The target was a DUF2132 domain-containing protein from Pseudomonadota, and the sequence used may represent a single domain of it. Its binding site spanned helices and loops, mixing charged side chains with aliphatic and aromatic ones. The binder was a nanobody (VHH).

Target sequence: MNQTSKDPLHGKKLADILDELLDYYGGFDGLSREVDIRCFCIDPSVKSSLKFLRTTPWAREKVESLYLYVLRQKAKAAKQAALESENE

Starting nanobody: QVQLVESGGGLVQPGGSLRLSCAASGFTSDDYLMGWYRQAPGKQRELVARFFIDGRTSYADSVKGRFTISGDNAKNTVYLQMNSLKPEDTAVYYCNARVLLTADRPEGEDYWGQGTQVTVSS

Here is the predicted structure of the unmutated complex.
């Protein structure tokens, strides 16, 4: 699978990525367990986190990588659910 | 230099209680979190509880309602109160301190205590 010719997150807003991660992990408590960036751990907010991520490329990359992992986990769950419905 | 000193482990009957404590020293920054992990024989080390500087806490699902983490930020100390202990809680419990990532520190550091054995005999 060739991933070098296209950004898999092209057109995806950072704010939407953060919101989806917060939903998946149950808030900043869960998200900070996965990525221990200070602004996720100490007085966290969506606004302060987006400001940090927009100005800190390495941090944005960590968050985007985690998001790709979450998408893969959701796809696995959807495949398993479909298989269980088919077998009933 | 960073040191983590754990205490409070031991042998207890099912349904019993233990309280672990961990004191941190030697940190040059206040941007770290403390928590507890455990490792049972043949299993990977897993997060049990984490204490955030702002007083928030988080727990593994397997211990929610039974374990309580608390902290004294002035003393750089965290405690783990373990109630309603089960044989499945038997493990070496490790104190952890994790230095947080910041704009100037893109790589984190973890510090670990030596571990304290908790055994819940059936």
């Amino acid at each position: 699978m060739n991933q070098t010719s296209k950004d898999p997150l092209h057109g995806k807003k950072l704010a939407d990525i953060l919101d989806e991660l917060l939903d998946y992990y149950g808030g900043f408590d869960g998200l900070s367990r996965e990525v221990d960036i200070r602004c996720f751990c100490i007085d966290p907010s969506v606004k302060s986190s987006l400001k940090f991520l927009r100005t800190t490329p390495w941090a944005r990359e960590k968050v985007e990588s985690l998001y790709l992992y979450v998408l893969r986990q959701k796809a696995k769950a959807a495949k398993q659910a479909a298989l269980e419905s088919e077998n009933e | 230099q960073v040191q983590l000193v754990e205490s409070g482990g031991g042998l207890v009957q099912p349904g019993g209680s233990l309280r672990l404590s961990c004191a941190a020293s030697g940190f040059t920054s206040d941007d770290y979190l403390m928590g507890w992990y455990r490792q049972a024989p043949g299993k990977q080390r897993e997060l049990v509880a984490r204490f955030f500087i702002d007083g928030r806490t988080s727990y593994a699902d397997s211990v929610k309602g039974r374990f309580t983490i608390s902290g004294d930020n002035a003393k750089n100390t965290v405690y783990l109160q373990m109630n309603s202990l089960k044989p499945e809680d038997t493990a070496v419990y490790y104190c952890n301190a994790r230095v947080l990532l910041t704009a100037d520190r893109p790589e984190g550091e973890d510090y670990w205590g030596q571990g304290t054995q908790v055994t819940v005999s059936s």

Residues are numbered sequentially along each chain, without an antibody numbering scheme. All structures and binding effects described here were computed, and none was measured.

In the starting model, the nanobody's CDR3 lay along target Asp36, Ile37 and Arg38 and reached the helical residues Phe52, Trp58 and Lys62. CDR2 covered the target loop bearing Cys41, Ile42 and Pro44 and made polar contacts with Asp29 and Arg33. CDR1 touched Cys41 and formed a salt bridge with Arg38. This nanobody was the initial working design, against which mutants were compared.

The CDR3 replacement Leu101→Tyr scored far below the working design. Leu101 had formed main-chain hydrogen bonds with target Asp36 and Arg38 while its side chain nestled among Asp36, Ile37, Trp58 and Lys62. With tyrosine, the nanobody could not be placed reliably. The larger, rigid ring probably did not fit there without disturbing the backbone pairing.

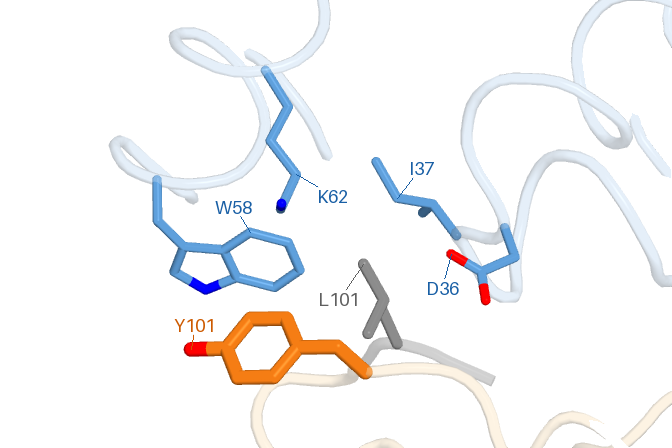
Leu101→Tyr laid onto the earlier design's pose, with the old side chain gray, the new one orange, and target Asp36, Ile37, Trp58 and Lys62 blue. In every panel, a dashed line is a polar contact in that particular model; some don't hold up in repeat predictions, and the text doesn't count them.

At the adjacent position, Leu100→Ile made predicted binding much weaker. The leucine had rested against target Asp36, Arg38, Cys41 and Ile42, whereas the mutant had no well-defined binding mode. Because the two side chains share their size and nonpolar character, shape was the likely cause: isoleucine branches one carbon closer to the backbone.

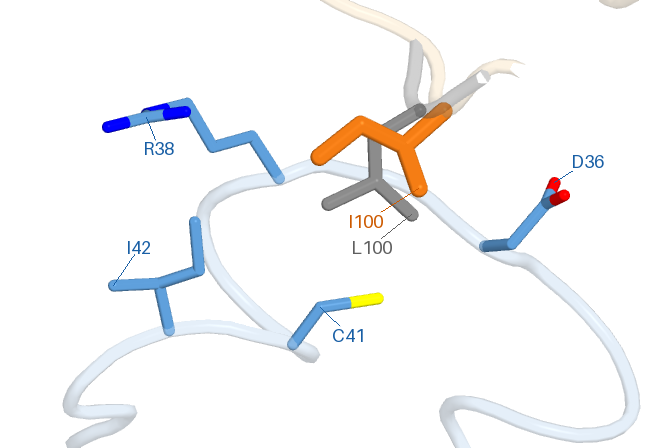
Leu100→Ile beside target Asp36, Arg38, Cys41 and Ile42.

Leu101→Lys was strongly disfavored by the calculation. No dependable complex emerged to show what became of the leucine's contacts. Although target Asp36 offered a possible ionic partner, lysine would have brought a charge against Ile37 and Trp58 and close to the like-charged Lys62, surroundings that seemed better suited to a hydrocarbon.

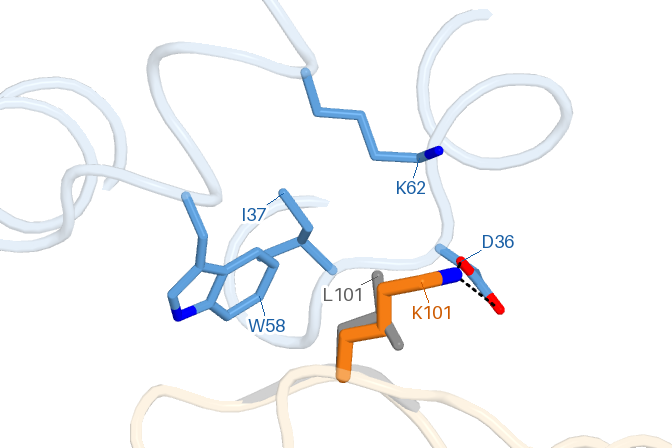
Leu101→Lys among target Asp36, Ile37, Trp58 and Lys62.

In CDR1, Leu33→Trp scored about level with the working design and was not kept. Leucine had touched target Cys41, and the indole preserved that contact while extending to Asp36. The position evidently had room for a large ring, but the added surface brought no computed advantage.

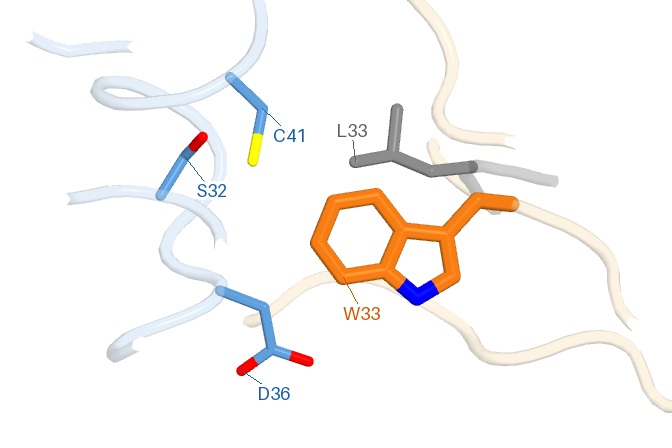
Leu33→Trp with target Ser32, Asp36 and Cys41.

Ser58→Ala, in CDR2, left predicted binding essentially unchanged. The serine had hydrogen-bonded to target Arg33, which alanine only grazed. That bond appeared to be worth little, as is common where water can serve as an alternative partner. The working design retained serine.

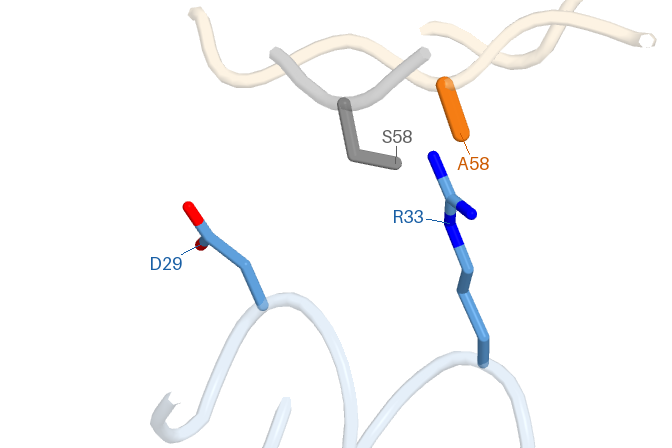
Ser58→Ala near target Asp29 and Arg33.

With Arg105→Gly in CDR3, the modelled interface deteriorated sharply. The arginine had made only glancing contact with target Trp58, yet without it the nanobody's placement became uncertain. The contacts did not explain so large an effect. Glycine may have loosened the loop that presented Leu100 and Leu101 to the target.

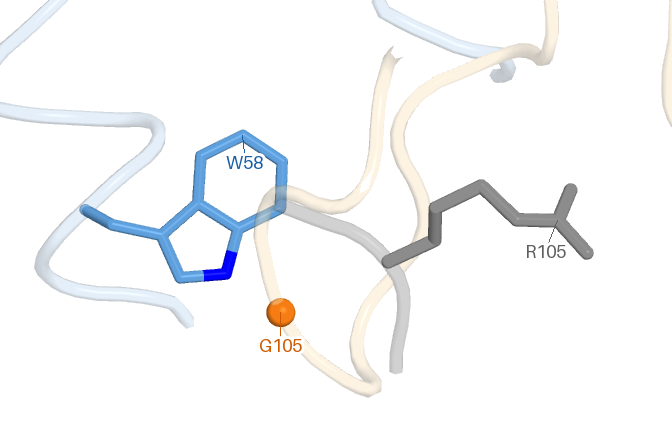
Arg105→Gly and target Trp58.

The calculation was indifferent to Arg98→Gln, near the base of CDR3, and the replacement was not adopted. Arginine had lain against target Asp36 and formed a salt bridge with it. Glutamine kept the packing and offered a neutral hydrogen bond, which suggested that a polar partner could serve this carboxylate without carrying a full charge.

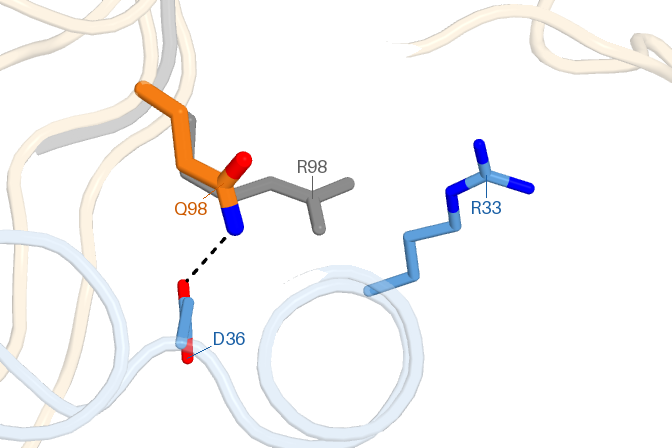
Arg98→Gln near target Arg33 and Asp36.

The CDR3 mutant Pro106→Gly scored below the working design. Proline had leaned on target Trp58, and the mutant yielded no trustworthy arrangement of the two proteins. A proline ring both packs well on aromatic surfaces and restrains the backbone. Glycine does neither, and either loss could have been responsible.

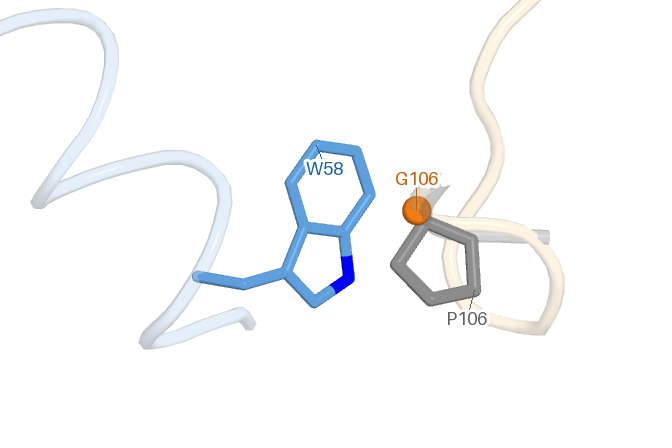
Pro106→Gly beside target Trp58.

For Leu100→Val, predicted binding was weaker. Valine still met target Arg38 but gave up the leucine's contacts with Asp36, Cys41 and Ile42, apparently being too short to span them. The penalty was milder than with isoleucine, a difference the contacts left unexplained.

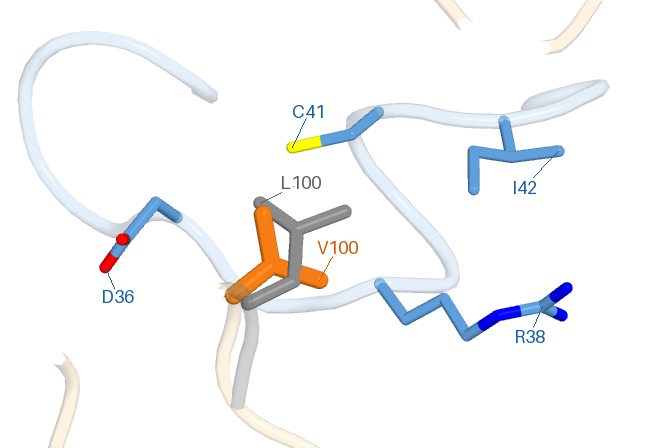
Leu100→Val with target Asp36, Arg38, Cys41 and Ile42.

Thr57→Ser, in CDR2, was neither favored nor disfavored. Threonine had only brushed target Asp29, and serine made no persistent contact, so the missing methyl group seemed unimportant at this edge of the interface. The starting nanobody remained the working design.

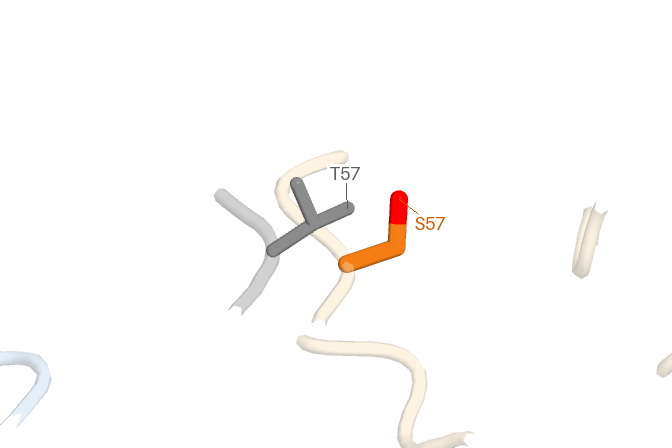
Thr57→Ser, with no target residue near enough to be drawn.

With Ser58→Asp in CDR2, the modelled interface improved. The hydrogen bond to target Arg33 became a salt bridge, although the new carboxylate also lay against the like-charged target Asp29. Meanwhile, binder Arg50 gained hydrogen bonds to Ser32 and the backbone of Asp29, along with packing against Arg33. The ion pair and these neighboring contacts plausibly outweighed the repulsion. Asp58 entered the working design.

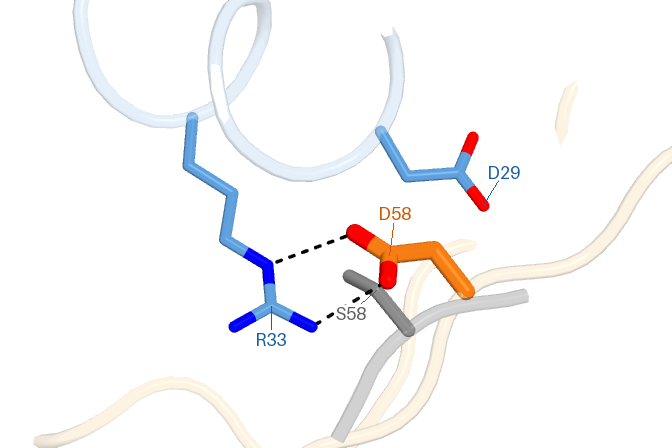
Ser58→Asp with target Asp29 and Arg33.

Leu33→Tyr, in CDR1, scored above this new working design. Where leucine had touched target Cys41, tyrosine packed against Asp36 and hydrogen-bonded to it. Tryptophan had reached Asp36 without such a bond and without benefit, which pointed to the hydroxyl, though that mutant had lacked Asp58. Other contacts shifted too. Binder Asp31 settled against target Arg38 and the backbone of binder Ala103 hydrogen-bonded to Trp58, while binder Arg50 and Arg98 lost their packing on Arg33 and Asp36, respectively. Tyr33 was carried forward with Asp58.

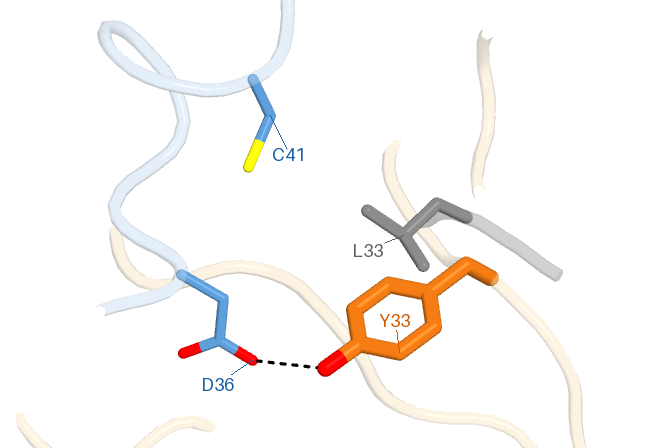
Leu33→Tyr beside target Asp36 and Cys41.

Arg98→Lys, in CDR3, made predicted binding stronger. Lysine maintained the salt bridge to target Asp36 and restored the packing that arginine had lost on the arrival of Tyr33. Binder Arg50 also regained contact with target Arg33, while binder Asp31 ceased to pack against Arg38. Since neutral glutamine had earlier matched arginine, charge alone was an unlikely explanation, and the slimmer lysine may have shared Asp36 more easily with the tyrosine. Lys98 joined the working design.

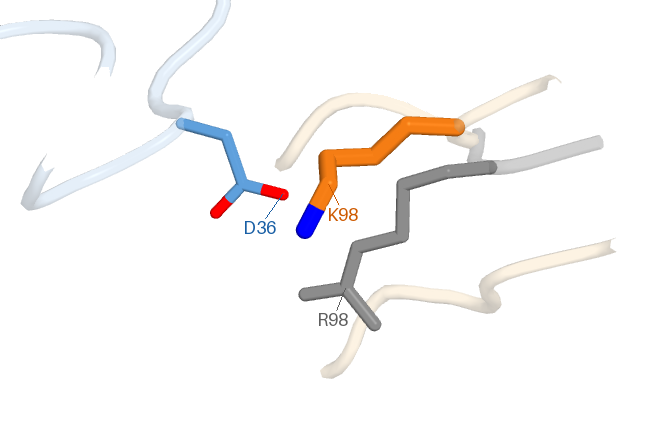
Arg98→Lys and target Asp36.

The CDR2 mutant Asp58→Tyr scored far below the updated working design. Tyrosine lay against target Arg33 but could not reproduce the salt bridge. Binder Arg50 lost its hydrogen bonds to Asp29 and Ser32, and framework Leu47 parted from Arg33, although binder Asp31 recovered its packing on Arg38. Relief from the like charge of Asp29 evidently did not compensate, consistent with Asp58 supporting the surrounding polar network.

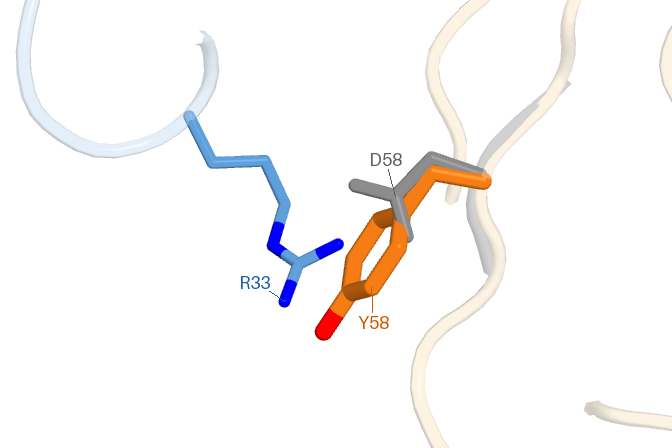
Asp58→Tyr beside target Arg33, with the old binder laid onto the new pose.

Leu100→Asn was heavily disfavored by the calculation. The leucine's contacts with target Asp36, Arg38, Cys41 and Ile42 gave way to a complex too uncertain to interpret. Asparagine branches at the same carbon as leucine but ends in a polar amide, so a similar outline seemed insufficient without a nonpolar surface.

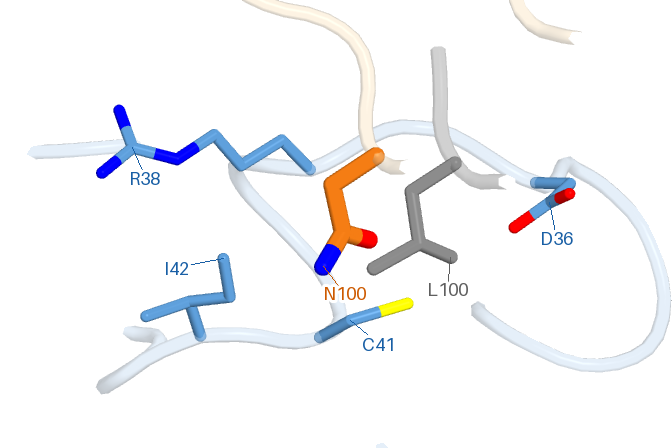
Leu100→Asn among target Asp36, Arg38, Cys41 and Ile42.

With Leu100→Tyr, the modelled interface deteriorated greatly. The ring kept contact with target Asp36, Arg38 and Cys41 but not Ile42. Farther away, binder Arg50 lost its hydrogen bonds to Asp29 and Ser32, binder Arg56 gained contacts with those same residues, and framework Leu47 left Arg33. Such scattered changes suggested that the bulky ring had shifted the seating of the nanobody. Leucine stayed in the working design.

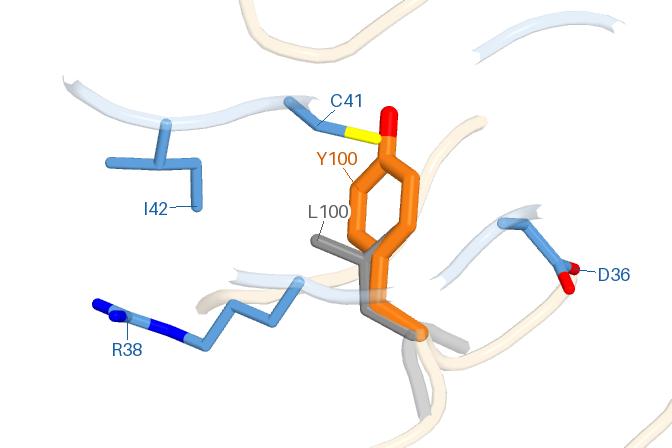
Leu100→Tyr against target Asp36, Arg38, Cys41 and Ile42.

The best design overall combined Leu33→Tyr, Ser58→Asp and Arg98→Lys. It scored far above the starting nanobody, although its interface was predicted with only moderate confidence.

Final nanobody: QVQLVESGGGLVQPGGSLRLSCAASGFTSDDYYMGWYRQAPGKQRELVARFFIDGRTDYADSVKGRFTISGDNAKNTVYLQMNSLKPEDTAVYYCNAKVLLTADRPEGEDYWGQGTQVTVSS

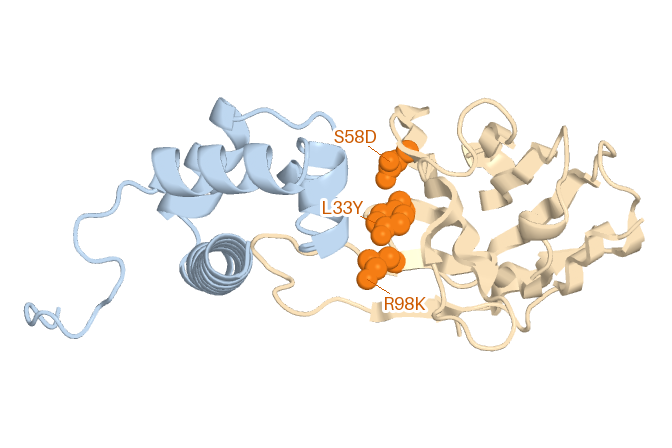
The final complex, with the target pale blue, the binder pale orange, and the side chains that differ from the start as orange spheres.

Against this target, the predictions favored an interface built around the CDR3 leucines. Leu100 spanned target Asp36, Arg38, Cys41 and Ile42, while Leu101 paired with the target backbone and packed against Ile37, Trp58 and Lys62. Both positions appeared to need a nonpolar side chain of leucine's shape. The replacements to avoid were isoleucine, valine, asparagine or tyrosine at 100, and tyrosine or lysine at 101. Farther along the loop, the calculation preferred Arg105 and Pro106 to glycine, even though only the proline made substantial contact with target Trp58.

Around this core, the predicted gains came from polar side chains matched to the target's charges. Binder position 58 did best with aspartate facing target Arg33, accompanied by hydrogen bonds from binder Arg50, and fared poorly with tyrosine. Near target Asp36, the predictions favored lysine at 98 together with tyrosine at 33. The tyrosine's exact role remained uncertain, since the final model showed it against Cys41 without the earlier hydrogen bond to Asp36. Binder Phe52 and Ile53 on the Cys41–Ile42 loop, and the salt bridges from binder Asp31 to Arg38 and binder Arg56 to Asp29, were present in both the starting and final models, but their importance was never tested by replacement.